Biochemist: The target is the bacterial ribosomal silencing factor RsfS: MPKQEPIKGEPGSLHALVLESLDEDQAQDIVSIELIGKSSIADYMVVASGRSTRQVASMAAKMAERVKKAGYDSPRVEGLPAADWVLVDTGDVVVHLFRPEVRHFYNLERMWGFGDDAPVSKAEA

The starting binder is a 113-residue nanobody: QVQLQESGGGLVQAGGSLRLSCAASGNSYSFIAMGWYRQAPGKEREFVAAIMLESYTHYADSVKGRFTISRDNAKNTVYLQMNSLKPEDTAVYYCASGDLSYWGQGTQVTVSS

Folding the sequences together gives this model.
């Protein structure tokens, strides 16, 4: 299994804080997609996996806490308590945390990486 | 596995309202993202609205401000509230899973002038 390369954000940025939070909590398969110039929903979309719903929920809660403690507005968090898929929306960085089975089912990062605002936009093709 | 069933279509006069429902059954995560699409006779199917998680929504420009997508997680049901209906909204409306692998059979909406 190939080892995941560390993804780093610009030092001092919210994006870097998000990536550091995920790395500290041992999130798997971290993918960061720059949306600047592609979509107005955020500057970055970050996708990662947790090994269980418990880890997904814990990573989301700790990220929200760390973002708030760093002086940013409290993120919008959706998908709890089920934690199959949790959204942590900080405005400039939108974070999607998944159990691996759910991530595979939706494959969200591929769809959003093309600048689409919705995961369903390709149905008209 | 995943099964989707639309209901609530019908005949309505222009300016009227309808509420479509999409009842879903299957594994617990298949309903996290859901969407509505429509197809008028002789036209290609087009995107209408999508909902992801609790309240993250997106709409086609042609329906923005008139249609509202929502969900009831206890019932595994997604809704499309259609207000200020126009004859050009006439179509068969389909719900679909967010990955677009599963589709309902469709419900007819007819808007008369």
């Amino acid at each position: 299994m190939p080892k995941q390369e560390p993804i780093k954000g610009e030092p001092g940025s919210l994006h870097a804080l998000v990536l550091e939070s995920l790395d500290e909590d041992q999130a798997q398969d971290i993918v960061s997609i720059e949306l600047i110039g592609k979509s107005s929903i955020a500057d970055y979309m970050v996708v990662a996996s947790g090994r269980s719903t418990r880890q997904v929920a814990s990573m989301a809660a700790k990220m929200a806490e760390r973002v708030k403690k760093a002086g940013y507005d409290s993120p919008r968090v959706e998908g709890l308590p089920a934690a199959d898929w949790v959204l942590v929306d900080t405005g400039d960085v939108v974070v999607h945390l998944f159990r691996p089975e759910v991530r595979h089912f939706y494959n969200l990062e591929r769809m959003w990486g093309f600048g689409d605002d919705a995961p369903v936009s390709k149905a008209e093709a | 596995q995943v099964q989707l069933q639309e209901s609530g279509g019908g005949l309505v006069q222009a300016g009227g309202s309808l509420r479509l429902s999409c009842a879903a059954s299957g594994n617990s995560y298949s309903f996290i993202a859901m969407g509505w699409y429509r197809q008028a006779p002789g036209k290609e199917r087009e995107f209408v609205a999508a909902i992801m998680l609790e309240s993250y929504t997106h709409y086609a420009d042609s329906v923005k401000g008139r249609f509202t997508i929502s969900r009831d997680n206890a019932k595994n049901t997604v809704y499309l509230q259609m207000n200020s209906l126009k004859p050009e909204d006439t179509a068969v409306y389909y719900c679909a899973s967010g990955d677009l692998s599963y589709w309902g059979q469709g419900t007819q909406v007819t808007v008369s002038s």

Where do they meet?

Structural biologist: Target W85 and L87 form a hydrophobic patch on the strands, beside E78, while a helix presents E101, V102, F105 and Y106. The binder's CDR2 loop covers the strands, CDR3 meets the helix, and CDR1 touches both. Numbering is sequential along each chain, with no antibody scheme. All structures and outcomes here are computational predictions, not assay results.

Biochemist: Each round mutates the template, the best binder so far. In the model, does Y29V+D99Y tighten or loosen the complex?

Structural biologist: It loosens the modelled complex greatly. In CDR1, Y29 lies against target D84, E101, V102 and F105 and hydrogen-bonds to E101. In CDR3, D99 rests on target F105 and Y106. Valine probably cannot cover tyrosine's footprint, but the variant has no reliable placement, and either mutation could be responsible.

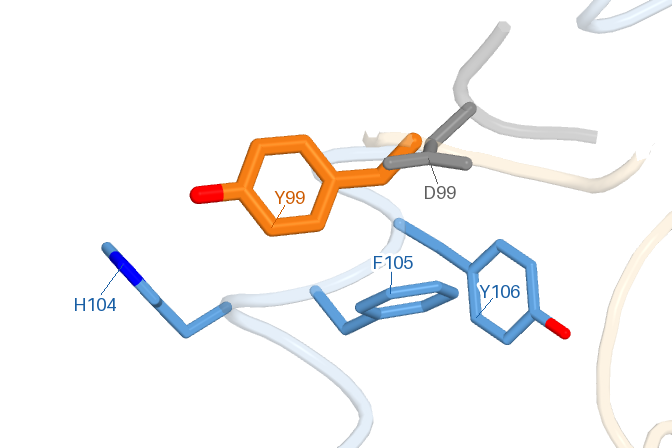
D99Y overlaid on the template's pose, with the old side chain gray, the new one orange, and target H104, F105 and Y106 blue. Throughout, dashed lines are the polar contacts of just the one model drawn; the text follows the consensus of the predictions, so the two can differ.

Biochemist: Does Y29I+E54H make the binder stickier?

Structural biologist: No, it is predicted to be far less sticky. Isoleucine lacks the ring and hydroxyl of binder Y29. In CDR2, E54 hydrogen-bonds to the backbone of target G79 but sits near the like-charged target E78. Histidine might ease that repulsion, yet no dependable complex emerges.

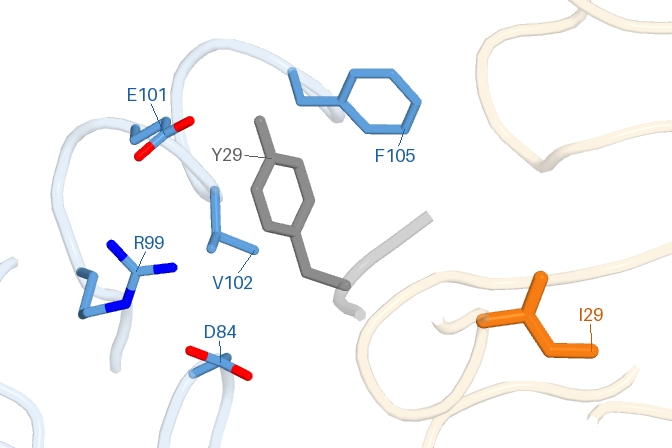
Y29I overlaid on the template's pose, near target D84, E101, V102 and F105.

Biochemist: What is the expected effect of Y29F+G98R?

Structural biologist: It is expected to diminish binding. Phenylalanine keeps the ring's packing but loses the hydrogen bond to target E101. In CDR3, R98 replaces a glycine that only grazed the target, reaching target W112 and forming a salt bridge with D117. The binder shifts, and its D99 meets target M111. The missing hydroxyl or the shift may outweigh those gains.

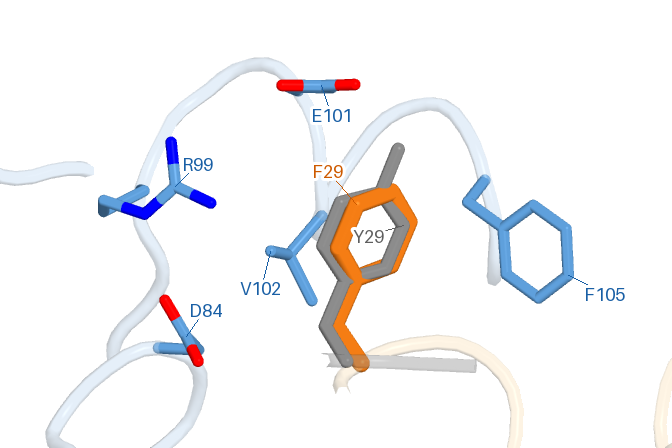
Y29F beside target D84, E101, V102 and F105.

Biochemist: Does Y29W+S55Y tighten or loosen the complex?

Structural biologist: The predicted complex is much looser, with no clear binding geometry. In CDR2, S55 hydrogen-bonds to target E78 through both backbone and side chain. Tyrosine would put its hydroxyl much farther out, while tryptophan at binder position 29 may not reproduce the bond to target E101.

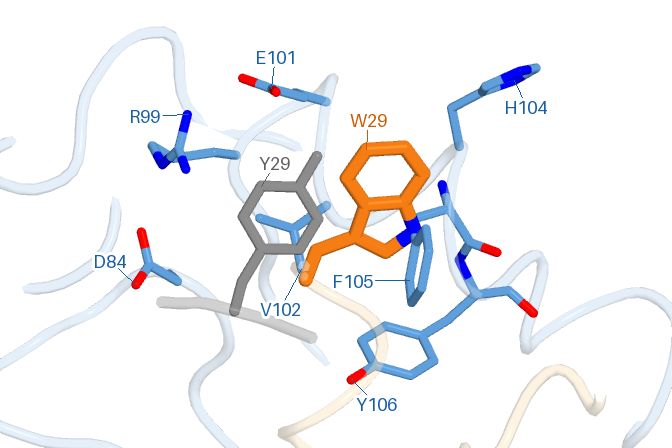
Y29W overlaid on the template's pose, near target E101, V102, F105 and Y106.

Biochemist: Is the binder stickier with I32F+L53V?

Structural biologist: No, far less sticky in the model, and its placement is uncertain. Binder I32 in CDR1 sits against target W85 and Y106, and L53 in CDR2 against target E78, W85 and L87. Both replacements remain hydrophobic, one larger and one shorter, which suggests that shape matters around W85.

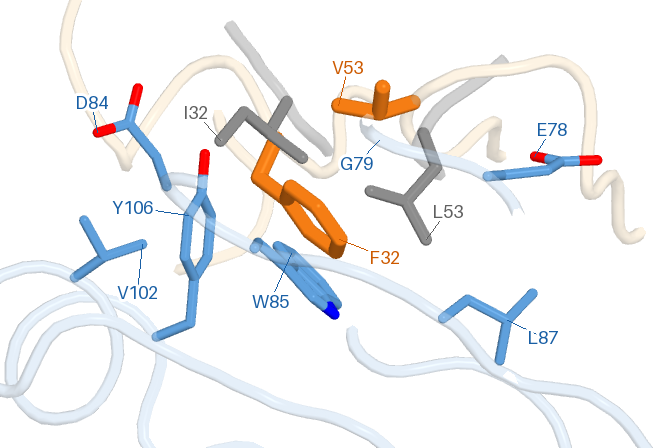
I32F+L53V overlaid on the template's pose, near target E78, W85, L87 and Y106.

Biochemist: What should I expect from I32W+E54H?

Structural biologist: Weaker predicted binding. Tryptophan may crowd the space binder I32 occupies beside target W85 and Y106, and histidine may lose binder E54's bond to target G79. The new contacts are too uncertain to tell.

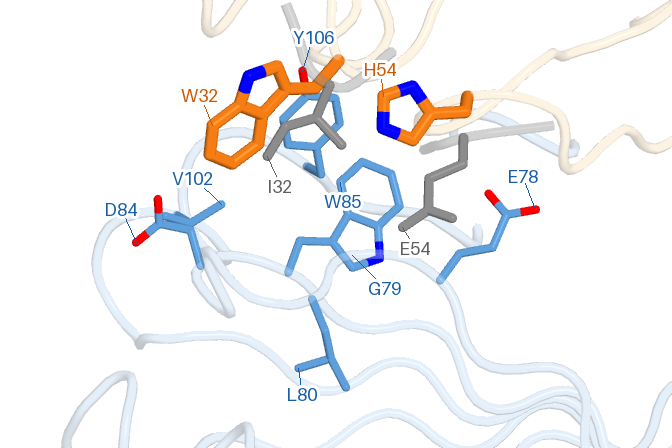
I32W+E54H beside target E78, G79, W85 and Y106.

Biochemist: Does A33G+S55T tighten or loosen the complex?

Structural biologist: It tightens the modelled complex and becomes the template. In CDR1, G33 gives up alanine's packing against target W85 and Y106 but keeps its backbone bond to Y106. Binder T55 retains a short hydroxyl side chain and the bonds to target E78. Elsewhere, framework V2 now touches target F105, and binder D99 trades packing on F105 for a backbone-to-backbone hydrogen bond. Perhaps glycine lets the loops settle or threonine steadies CDR2; their effects cannot be separated.

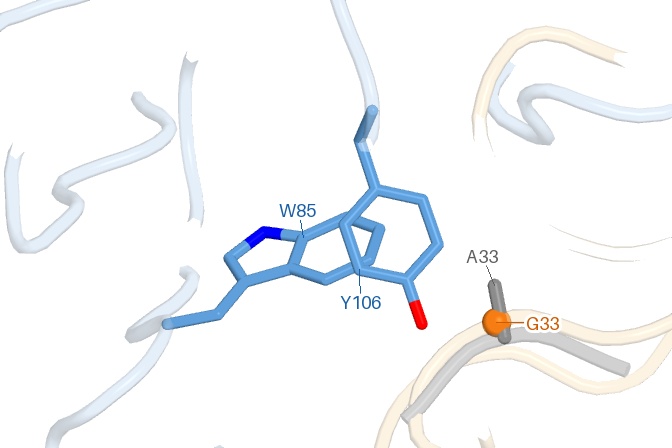
A33G beside target W85 and Y106.

Biochemist: Does adding S30R+S101D make that template stickier?

Structural biologist: No, it is computed to be far less sticky. In CDR1, R30 keeps serine's contacts with target F105 and Y106, and CDR3 position 101 has no lasting contact either way. The binder shifts, however. Its Y37 and M52 gain contacts around target M111, while its V2 and Y102 leave target F105 and its I32 stops packing against Y106. Losing that hold on the helix's aromatic rings may be the cost.

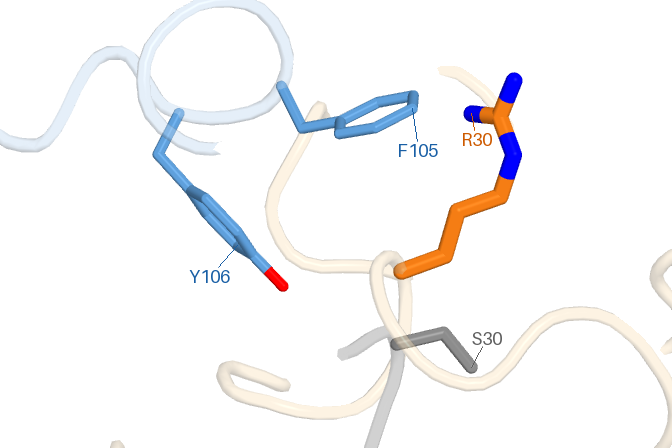
S30R beside target F105 and Y106.

Biochemist: How is G35L+T55K expected to affect binding?

Structural biologist: It is expected to diminish it sharply, leaving no trustworthy pose. Lysine might seem to suit target E78, but it removes the hydroxyl that binder T55 bonds with. Binder G35, at the end of CDR1, makes no consistent contact, so leucine there might disturb the nanobody's own packing.

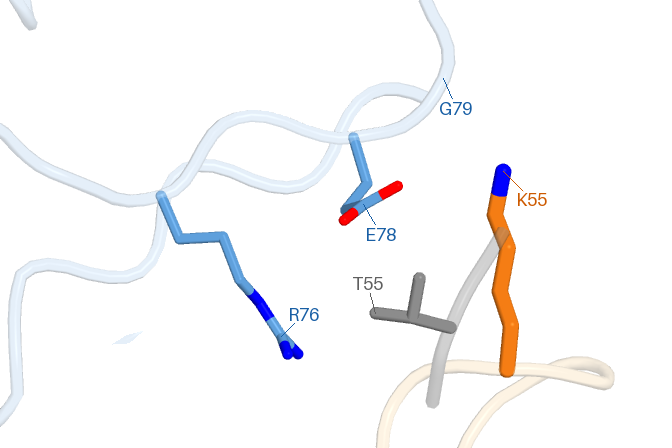
T55K beside target R76, E78 and G79.

Biochemist: Is the complex tighter or looser with Y29D+M52A?

Structural biologist: Much looser in the prediction, with no settled arrangement. Aspartate removes binder Y29's ring from target V102 and F105 and would put negative charge near E101. In CDR2, alanine removes most of the methionine that leans on target W85. Both plausibly cost hydrophobic contact.

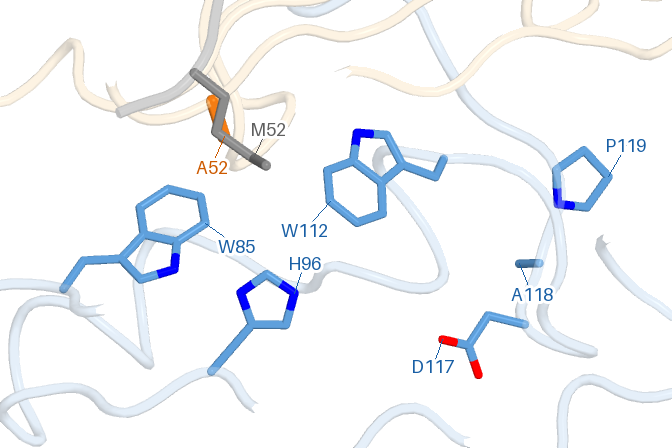
M52A beside target W85, H96 and W112.

Biochemist: Does G33L+E54R make it stickier?

Structural biologist: No, the prediction is far less sticky. Binder G33 brings its backbone close to target Y106, where leucine may not fit. Arginine at binder position 54 could in principle pair with target E78, but there is no reliable structure to support that.

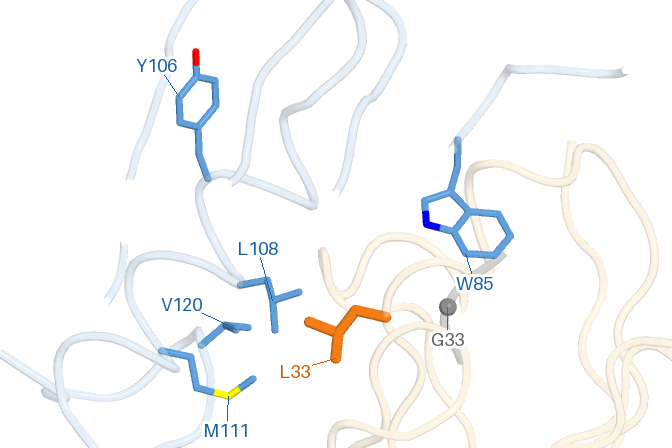
G33L beside target W85, Y106 and M111.

Biochemist: What is the expected effect of E54S+S97R?

Structural biologist: Binding is expected to fall steeply, and the geometry is unresolved. Serine removes the charge near target E78, but also the length that lets binder E54 lie against it. In CDR3, S97 only brushes target F105 and Y106, and a long, charged arginine may be hard to accommodate there.

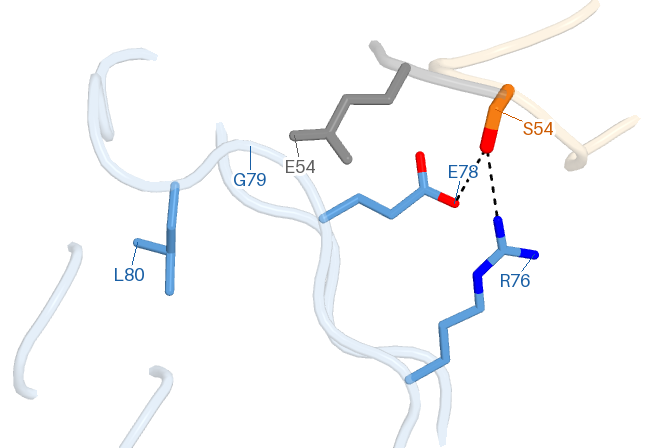
E54S beside target R76, E78, G79 and L80.

Biochemist: Does Y56H+G98I tighten or loosen things?

Structural biologist: It greatly loosens the computed complex. In CDR2, Y56 covers target L87, a job the smaller, more polar histidine may do poorly. Isoleucine adds bulk and restricts the backbone where binder G98 skims target F105 and Y106. Without a credible pose, both explanations are tentative.

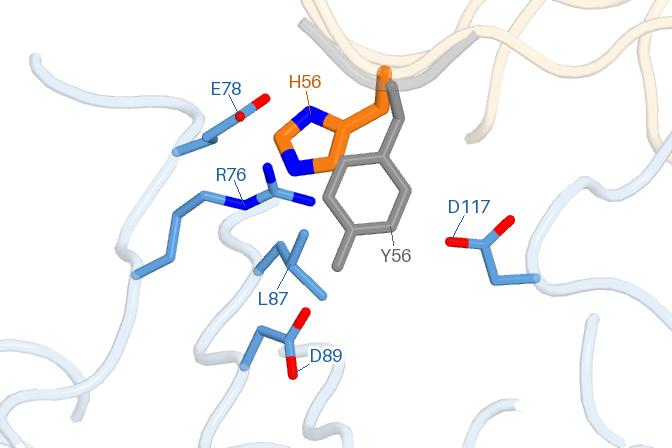
Y56H overlaid on the template's pose, near target R76, L87 and D89.

Biochemist: Is F31V+Y56N any stickier?

Structural biologist: No, far less sticky by prediction, with no definite placement. In CDR1, F31 makes only glancing contact with target Y106. Asparagine takes away the binder ring that lies on target L87, which looks like the more direct loss.

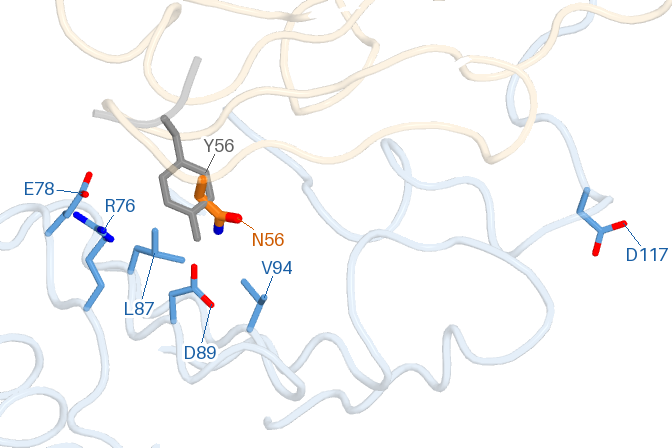
Y56N beside target R76, E78, L87 and D89.

Biochemist: What is M52F+Y56T expected to do?

Structural biologist: It is expected to weaken binding greatly. Phenylalanine puts a rigid ring where flexible binder M52 meets target W85, and threonine probably cannot cover target L87 as binder Y56 does. The variant's own contacts cannot be established.

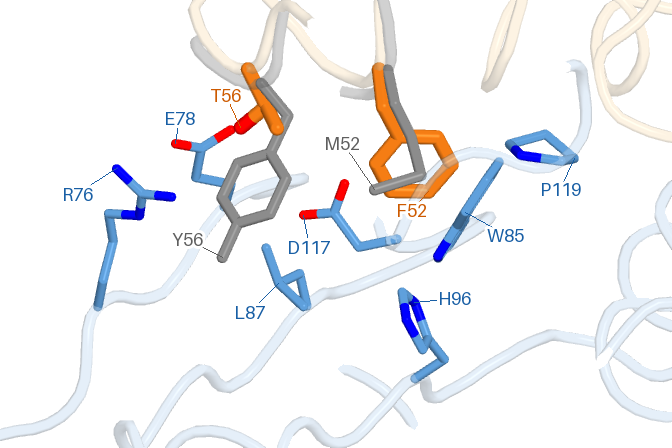
M52F+Y56T overlaid on the template's pose, near target R76, W85, L87 and H96.

Biochemist: Tighter or looser with G35D+L100I?

Structural biologist: Far looser in the model, which finds no convincing fit. In CDR3, L100 rests against target M111, and isoleucine branches closer to the backbone, possibly spoiling that contact. Aspartate at binder position 35 may bury a charge without a partner.

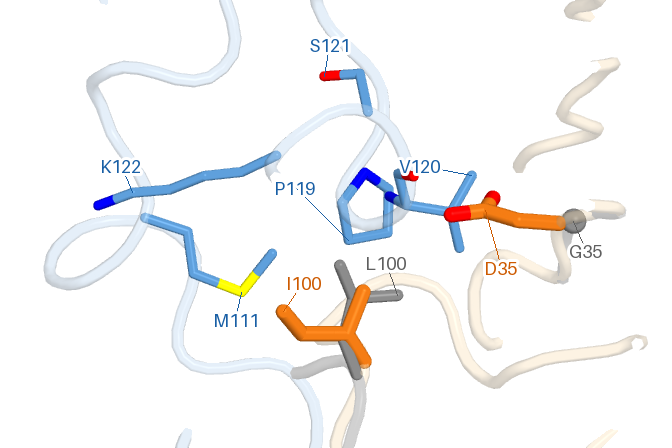
G35D+L100I overlaid on the template's pose, near target M111, P119 and V120.

Biochemist: Does E54P+H58N make the binder stickier?

Structural biologist: No, it is predicted to be much less sticky, with an uncertain pose. Binder E54 bonds through its backbone to target E78. Proline lacks an amide hydrogen and constrains the loop, so it could disrupt that arrangement. H58, farther along CDR2, has no persistent target contact in this template.

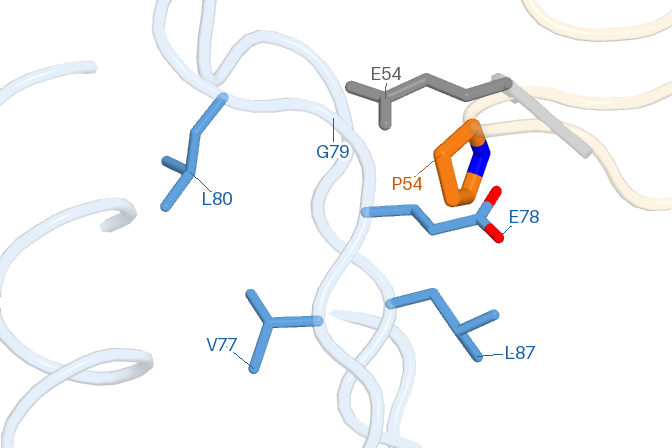
E54P overlaid on the template's pose, near target E78, G79 and L80.

Biochemist: What is the expected effect of F31V+H58N?

Structural biologist: It is expected to enhance binding greatly, and this becomes the template. Local contacts do not explain it: binder V31 still only grazes target Y106, and N58 has no regular partner. The binder shifts, bringing its S97 against target F105 and its D99 against target N107 and M111, while its I32 loses packing on target Y106. The benefit may therefore be indirect. Each mutation appeared earlier in a losing pair, which points to their partners, Y56N and E54P, as the likely liabilities.

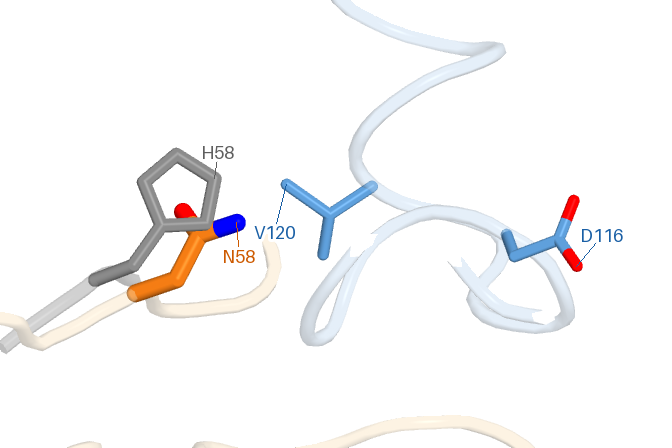
H58N with target D116 and V120.

Biochemist: On that template, does E54L+Y56L tighten or loosen the complex?

Structural biologist: It loosens the modelled complex severely, leaving no reliable geometry. Binder Y56 now hydrogen-bonds to target R76 and D89 as well as lying against R76 and L87, and binder E54 bonds to the backbone of target G79. Leucine side chains can make none of those hydrogen bonds, which probably contributes.

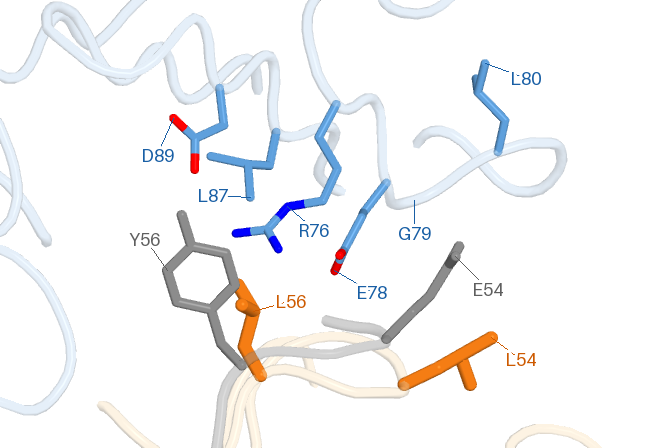
E54L+Y56L overlaid on the template's pose, near target R76, E78, G79, L87 and D89.

Biochemist: Which design is best overall?

Structural biologist: The one carrying F31V+A33G+S55T+H58N. It is predicted to bind far better than the start, with a confidently modelled interface.

Its sequence is: QVQLQESGGGLVQAGGSLRLSCAASGNSYSVIGMGWYRQAPGKEREFVAAIMLETYTNYADSVKGRFTISRDNAKNTVYLQMNSLKPEDTAVYYCASGDLSYWGQGTQVTVSS

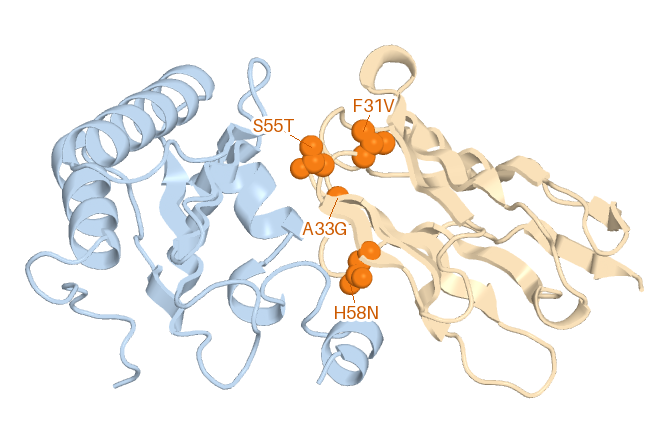
The final complex, with the target pale blue, the binder pale orange, and side chains that differ from the start as orange spheres.

Biochemist: So what does this target want from a binder?

Structural biologist: At the helix, the predictions favor tyrosine at binder position 29, with its ring on target V102 and F105 and its hydroxyl at E101. The backbones of binder Y29, S30 and a small residue at 33 bond to target Y106. Binder V2, S97 and Y102 also gather around target F105, while D99 and L100 cover target M111.

On the strands, they favor the nonaromatic hydrophobic side chains of binder I32, M52 and L53 around target W85, a short hydroxyl side chain at 55 for target E78, and tyrosine at 56 for target R76, L87 and D89. Binder E54 stays despite its like-charged neighbour, since every pair replacing it fares worse. Binder V31 and N58 are favored together, though they hardly touch the target.

Because the mutations come in pairs, single-position lessons remain inferences. Still, the predictions argue against replacing the tyrosines at binder positions 29 and 56, adding bulk at 32, 33, 35, 97 or 98, putting a long side chain at 55, or choosing a residue for opposite charge alone.